# Side-chain substitutions in a minibinder against the tail terminator

This site on the tail terminator poses a mixed chemical problem. Its loops present aromatic and aliphatic side chains beside acidic groups and exposed backbone, so a binder must cover nonpolar surface while offering partners to polar atoms nearby.

Target sequence: MPTAEQITTFLTDERAQDIMDTASYGGITYWATEPTDEERAGFPDDKKWIIVEGSAPHPLFPFDDEREVHGVHFLNADDIRTAYGKLLDLDQKYVNREYHGYILDSWLERTEKDGIETGNIDAGTADVIVQVAIFNEVRYG

Starting 67-residue helical binder: MDEDEIGANFSPEQRERFRRLVRNVELGQGVLERYKDDPDPAFRIELIRVFERIVRKLMRFLRRVFR

Predicted structure:
């Protein structure tokens, strides 16, 4: 299994941003919602991303009209690296073989120049990585 | 399990919230039925995901009450 140092070498800050962008563009929107200014105000200096676990009203469901927040979570690239390392474990119990395969392929196709191959990390796979980083489990989906 | 049996020991406030959450699930099912044949699969998936959120609100309420 890759060492934490090897993961840091190839899951660069840029690749971590790629994963977060992929998650934000649809991967996590079914369990996370846009932060308010008040929620953003608590942003720690050592974090880069905020994820609000919750929901906002949907126009076609007007009877469910309450914004809910179950947690405000802050992540940095090291949080993503830790989750990715857990998911690379051949004995991991977080996800099925299909998603595990996508994670493994992203590592196996890494290059010295570009790091891990995030082309293998689609919205669903990015979602898994974010959930493991926050919850140490796949809570949603 | 019968709604009346489940809610028998709720406080008045808990009973009101339970009934509202159950009704929201019923209404959400109606939204899914209304749009089940919409040609846009991404739109149908979006609605299913909102419905799943509504169901999770009910389940969280039940878990908290029956700890």
């Amino acid at each position: 299994m890759p060492t934490a140092e090897q993961i840091t070498t190839f899951l660069t800050d840029e690749r971590a941003q790629d994963i977060m962008d992929t998650a934000s563009y649809g991967g996590i929107t079914y369990w996370a919602t846009e932060p308010t200014d008040e929620e953003r105000a608590g942003f720690p200096d050592d974090k880069k991303w905020i994820i609000v676990e919750g929901s906002a009203p949907h126009p076609l469901f007007p009877f469910d009209d309450e914004r809910e927040v179950h947690g405000v979570h802050f992540l940095n690239a090291d949080d993503i690296r830790t989750a990715y390392g857990k998911l690379l474990d051949l004995d991991q119990k977080y996800v099925n073989r299909e998603y595990h395969g996508y994670i493994l392929d992203s590592w196996l196709e890494r290059t010295e120049k570009d790091g891990i191959e995030t082309g293998n990390i689609d919205a669903g796979t990015a979602d898994v990585i974010v959930q493991v980083a926050i919850f140490n489990e796949v809570r949603y989906g | 399990m019968d709604e009346d049996e489940i809610g028998a020991n709720f406080s008045p406030e808990q009973r009101e919230r339970f009934r509202r959450l159950v009704r929201n699930v019923e209404l959400g099912q109606g939204v899914l039925e209304r749009y089940k044949d919409d040609p846009d699969p991404a739109f149908r998936i979006e609605l299913i995901r909102v419905f799943e959120r509504i169901v999770r609100k009910l389940m969280r309420f039940l878990r908290r009450v029956f700890r």

All structures and outcomes here come from computation, not measurement. Each candidate is made from, and compared with, the incumbent, the best design so far. Substitutions always refer to the binder.

## 1. V50Y+F51M

V50, on helix 3, rests against target H58 and F61, while F51 only grazes F61. With both substitutions in place, predicted binding is much weaker than for the incumbent. No reliable complex emerges. Tyrosine may be too bulky for valine's place, but the methionine could also contribute.

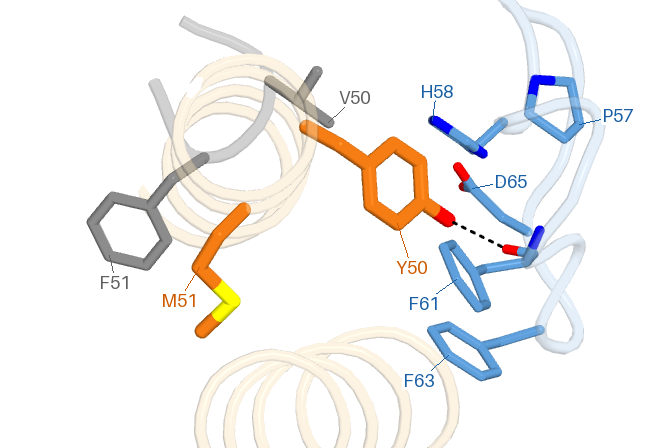
V50Y+F51M near target H58, F61 and F63, with old side chains gray, new ones orange and target residues blue. In every panel, a dashed line is a polar contact in that particular model; only those that persist from model to model count as bonds in the text.

## 2. E46R

E46, on helix 3, hydrogen-bonds to target H58. In summary, E46R is a large predicted setback. The binder's placement becomes uncertain. Arginine cannot accept a hydrogen bond as a carboxylate does, which probably leaves the histidine without its partner.

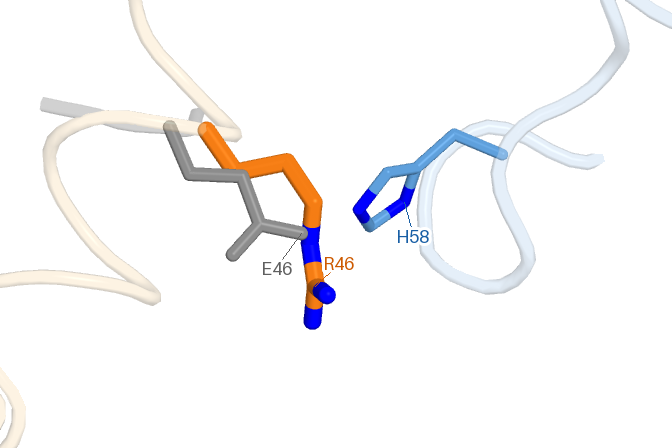
E46R beside target H58, overlaid on the earlier design's pose.

## 3. K57R

K57, on helix 3, forms a salt bridge with target D64 and lies against E68. The computed outcome for K57R, relative to the incumbent, is a wash. Arginine bridges to target D64, E66 and E68 and bonds to the E66 backbone. Either cation apparently suits this acidic patch, and lysine stays.

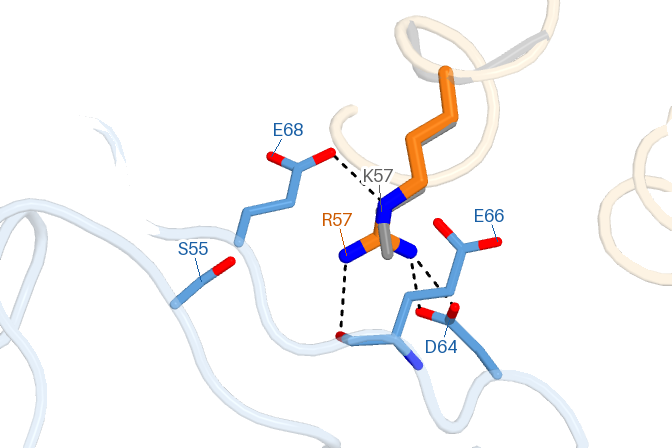
K57R among target D64, E66 and E68, with the old binder overlaid on the new pose.

## 4. G28V+K57N

G28, on helix 2, makes marginal contact with target F61 and F63, and K57 pairs with target D64. With these substitutions, the binder is expected to bind far less tightly. No dependable pose is found. Valine may crowd the phenylalanines and asparagine removes a charge, but their effects cannot be separated.

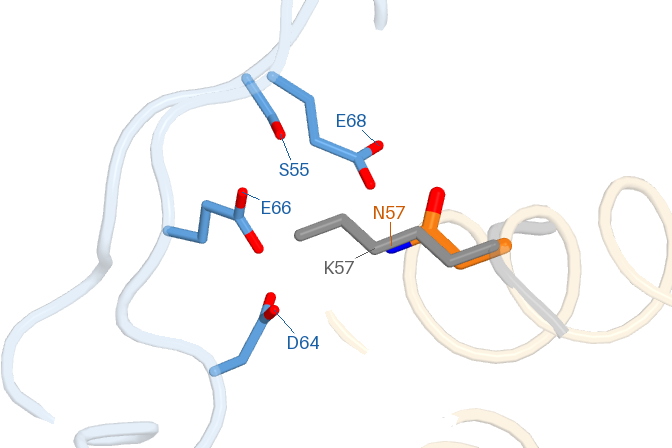
K57N near target D64, E66 and E68, overlaid on the earlier design's pose.

## 5. L27V+R49Y

L27, on helix 2, leans on target F63, and R49, on helix 3, on target Y30. The bottom line on L27V+R49Y is much poorer predicted binding. The complex is too uncertain to supply contacts, so the cause remains open.

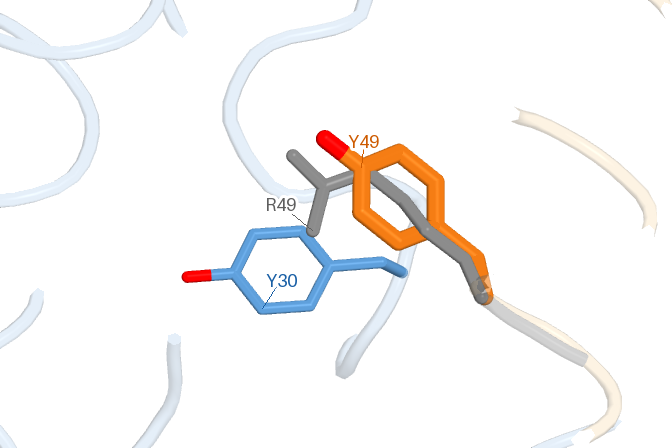
R49Y beside target Y30, overlaid on the earlier design's pose.

## 6. R56N

R56, on helix 3, hydrogen-bonds to the backbone of target Y30. With R56N in place, modelled binding is stronger, and this candidate becomes the incumbent.

Asparagine keeps that bond and adds contact with target Y140. Binder R49 gains hydrogen bonds to target T29 and the G26 backbone, while binder R53 loses its bond to the target A56 backbone and binder R60 its salt bridge to target E68. A compact polar side chain may let the helix settle better here.

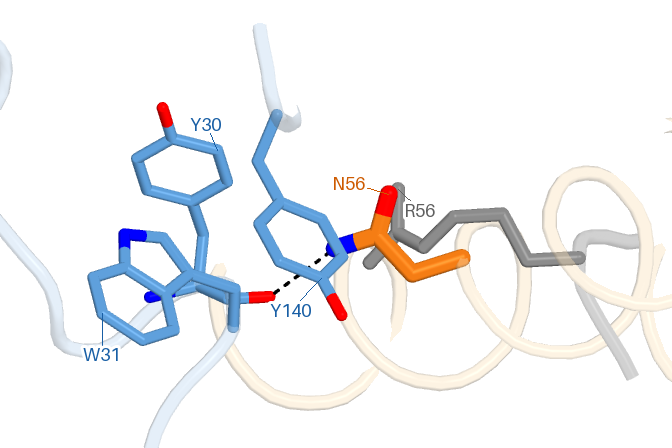
R56N among target Y30, W31 and Y140.

## 7. E52M

E52, on helix 3, lies against target Y30. In summary, E52M is a predicted improvement and is carried forward. Methionine touches the same tyrosine. Its flexible, nonpolar side chain plausibly covers the ring without the cost of stripping water from a carboxylate.

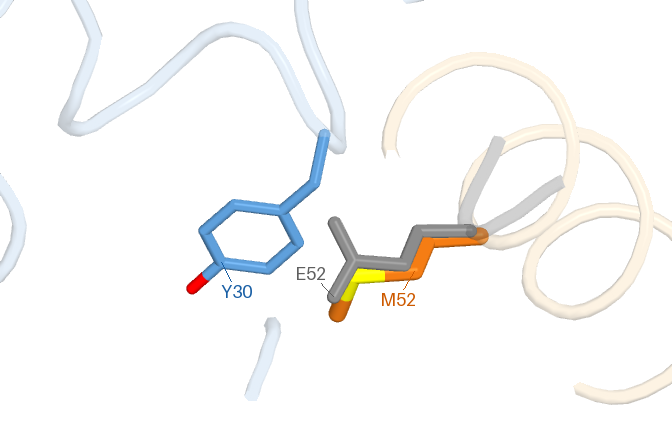
E52M beside target Y30.

## 8. E46P+I54V

E46 bonds to target H58, and I54, also on helix 3, sits against target F61 and D64. Relative to the incumbent, the computed outcome is a heavy loss. No credible pose results. Proline removes the hydrogen-bonding group and may distort the helix, while valine offers less nonpolar surface; either could matter.

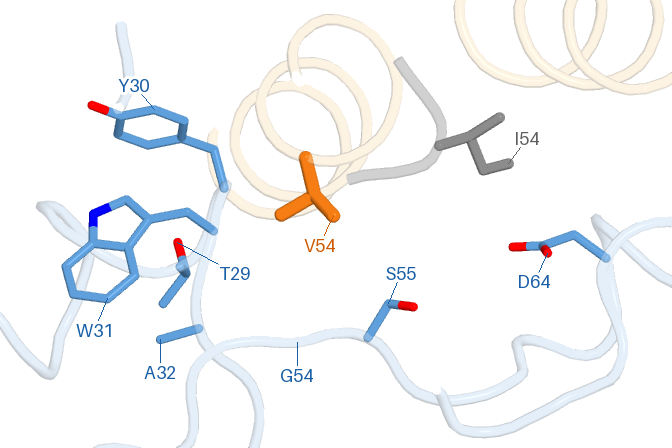
I54V near target S55 and D64, overlaid on the earlier design's pose.

## 9. F43L

F43, on helix 3, rests on target L60. With F43L, the binder is expected to bind about as tightly, and the incumbent stands. Leucine only brushes target L60, which binder Y35 and L47 also cover, perhaps making the ring dispensable.

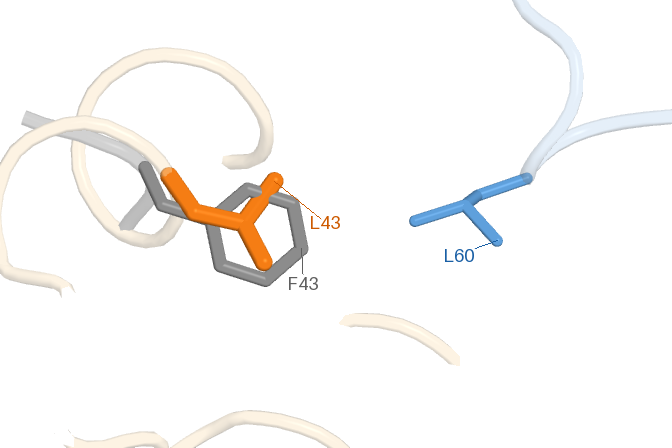
F43L beside target L60.

## 10. R17Y

R17, on helix 2, forms a salt bridge with target E68. The bottom line on R17Y is poorer predicted binding. Tyrosine hydrogen-bonds to the same glutamate, but a neutral hydroxyl probably cannot replace the attraction between opposite charges.

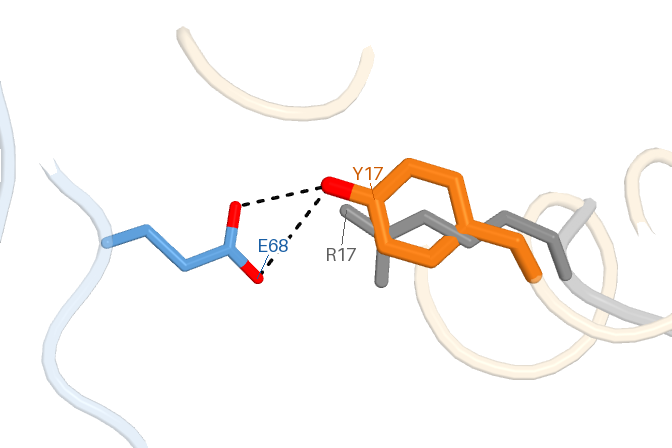
R17Y beside target E68.

## 11. G28F+N56Y

G28 lies at the fringe of target F61 and F63, while N56 bonds to the target Y30 backbone and touches Y140. With both substitutions in place, predicted binding is far weaker than for the incumbent. The binder has no well-defined placement. Either new ring could crowd the interface.

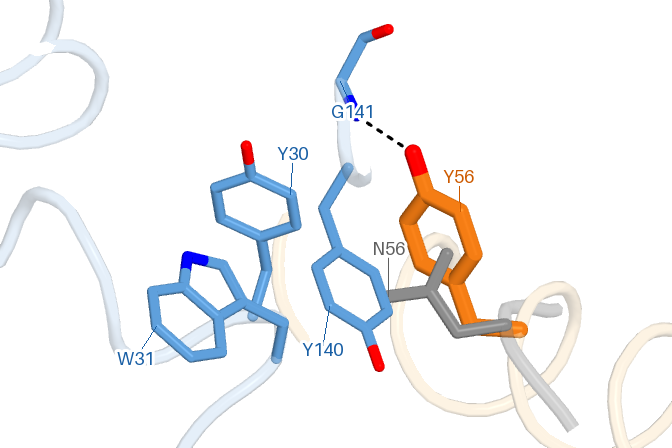
N56Y near target Y30, W31 and Y140.

## 12. F51S+K57T

F51 skims target F61, and K57 engages target S55, D64 and E68. In summary, this pair is a major predicted setback. The modelled complex is unreliable. As in candidate 4, position 57 loses its charge, but serine could also undermine the binder's own packing.

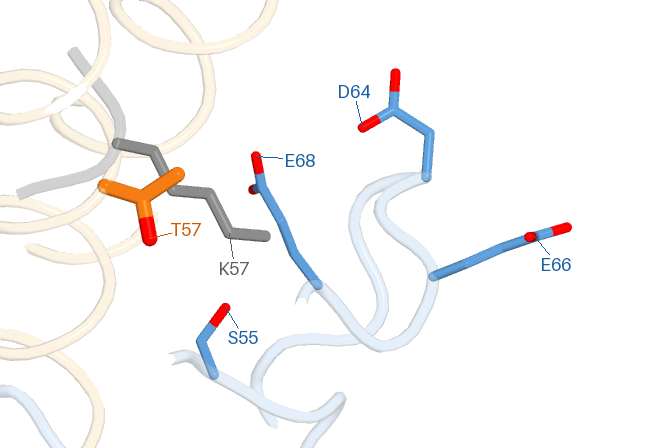
K57T near target S55, D64 and E68.

## 13. L27D

L27 contacts target F63. The computed outcome for L27D, against the incumbent, is a wash, so leucine stays. Aspartate still touches F63, and binder R49 loses its hydrogen bond to target T29. Tolerance of a charge suggests that position 27 is partly exposed to water.

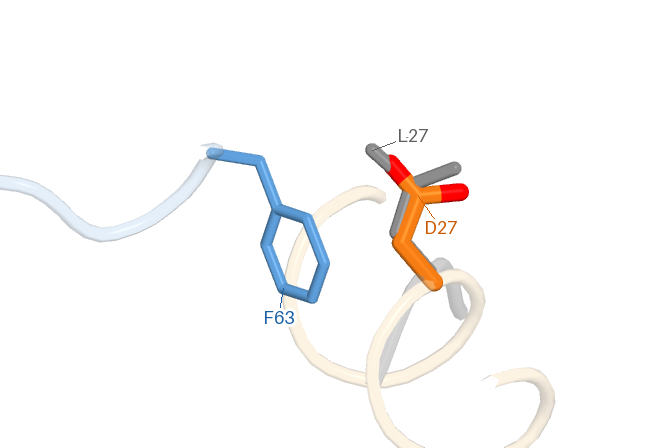
L27D beside target F63.

## 14. R63K

R63, on helix 3, sits near the like charge of target R139. With R63K, the binder is expected to bind about as tightly, and the incumbent is retained. Lysine scarcely reaches R139, and the bond from binder R49 to target T29 is lost. The nearby charges may matter little, or these changes may offset each other.

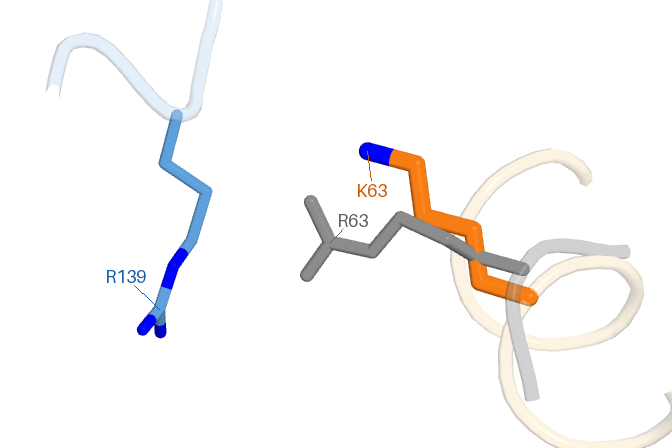
R63K beside target R139.

## 15. R49F+R53N

R49 hydrogen-bonds to target T29. R53, a helical turn along, bonds to the T29 backbone and touches target Y30, W31 and S55. The bottom line is essentially unchanged predicted binding, and neither substitution is kept.

F49 lies against target T29 and Y30, while N53 preserves the backbone bond and the S55 contact. New aromatic packing may compensate for what is lost. Neither arginine appears essential.

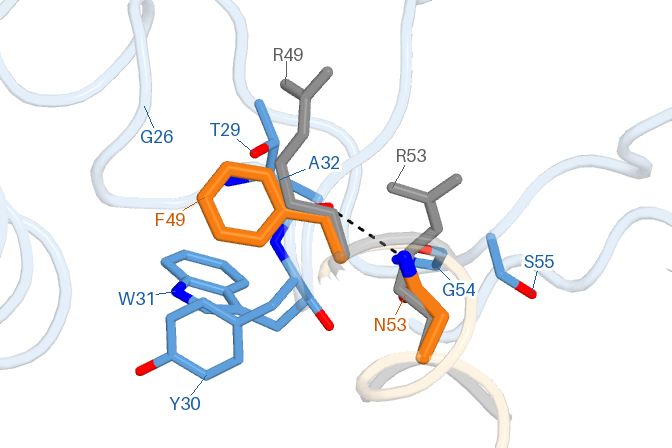
R49F+R53N near target T29, Y30, W31 and S55.

## 16. N9G+R53Q

N9, in a binder loop, has no persistent target contact, and R53 bonds to the target T29 backbone beside Y30, W31 and S55. With both substitutions in place, predicted binding is stronger, making this the new incumbent.

G9 likewise makes no lasting contact. Q53 keeps the backbone bond and touches target Y30 and S55. Binder R49 now meets target G26, and binder K57 bonds to the target E66 backbone. A neutral amide may fit more easily than arginine, but an indirect effect of glycine cannot be excluded.

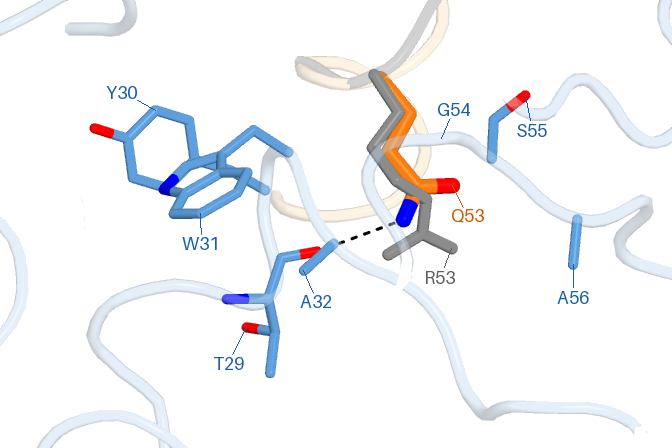
R53Q near target T29, Y30 and S55.

## 17. N56T

N56 bonds to the target Y30 backbone and lies against Y140. In summary, N56T is predicted to be neutral, and asparagine stays.

Threonine preserves both contacts and adds target W31. Binder Q53 and R63 gain backbone bonds to target A32 and R139, respectively, while the preceding candidate's new G26 and E66 contacts disappear. Another small polar residue seems to serve equally well.

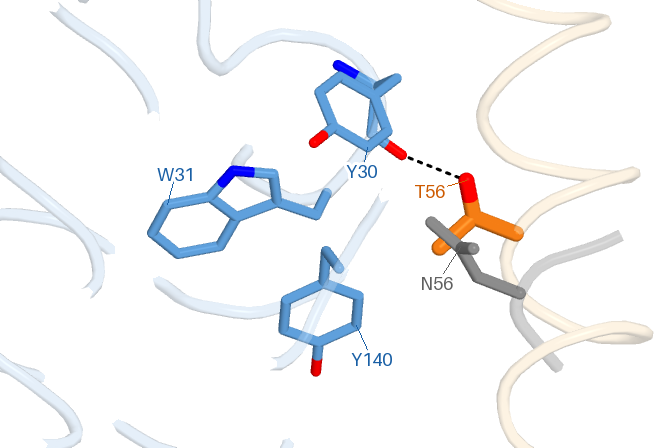
N56T among target Y30, W31 and Y140.

## 18. I54R

I54 nestles against target F61 and D64. Relative to the incumbent, the computed outcome for I54R is a large loss. Arginine bonds instead to the target A56 backbone, while binder F51 gains contact with target F61 and binder Q53 bonds to the target A32 backbone. These gains probably cannot repay the loss of isoleucine's packing and the cost of sheltering a charge from water.

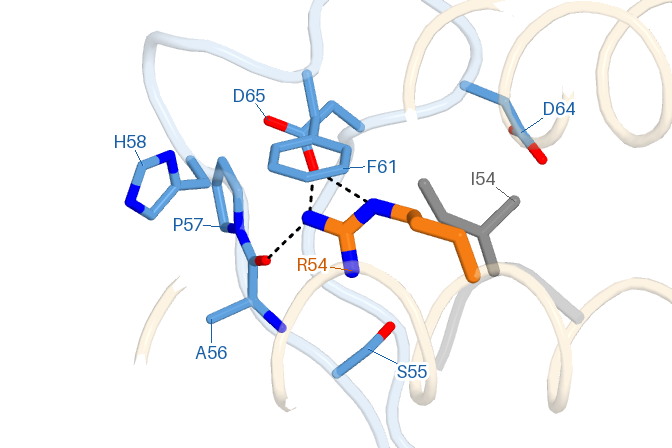
I54R near target A56, F61 and D64.

## 19. N56R

N56 contacts target Y140 and the Y30 backbone; N56R restores the starting residue. With it, the binder is expected to bind far less tightly.

Arginine keeps both contacts, and binder R17 and Q53 gain bonds to target E66 and the Y30 backbone, respectively. However, binder K57 and R60 lose their salt bridges to target E68 and E53. The long side chain may displace this part of the helix, consistent with candidate 6.

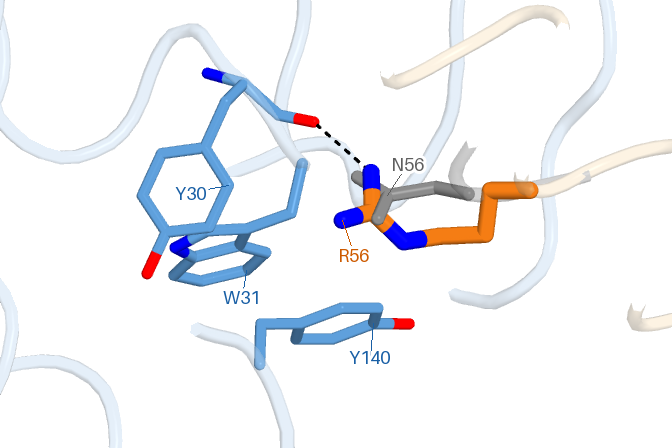
N56R among target Y30, W31 and Y140.

## The final design and what the target wants

The best design is candidate 16, which carries N9G+E52M+R53Q+R56N. It is predicted to bind far better than the starting design, with a confidently modelled interface.

Final sequence: MDEDEIGAGFSPEQRERFRRLVRNVELGQGVLERYKDDPDPAFRIELIRVFMQIVNKLMRFLRRVFR

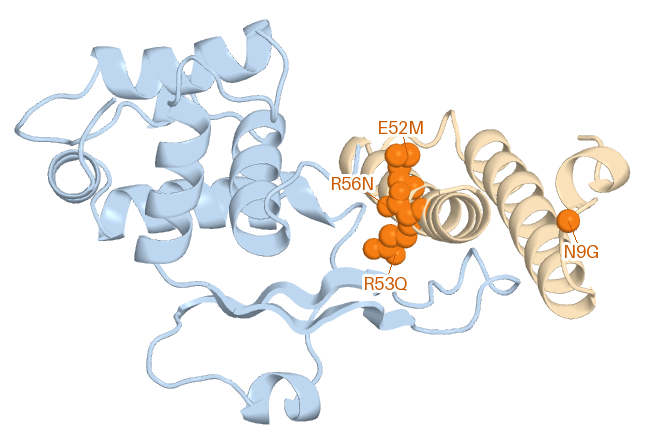
The final complex, with the target pale blue, the binder pale orange and side chains that differ from the start as orange spheres.

The predictions favor nonpolar cover for target L60, F61 and F63, supplied chiefly by binder V31, L47, V50 and I54, with a hydrogen-bond acceptor at binder position 46 facing target H58. Positions 27 and 43 are more forgiving. Near target Y30, they favor methionine at binder position 52 and a small polar residue, asparagine or threonine, at 56. Glutamine suits 53, although its benefit is not separated from that of N9G.

The acidic patch of target D64, E66 and E68 is best met by cations: binder R17 and lysine or arginine at 57. Binder R60 adds a salt bridge to target E53. The predictions argue against arginine at binder positions 46, 54 and 56. Enlarging G28 or V50, replacing F51 and neutralizing K57 also look risky, though each appears only in paired substitutions.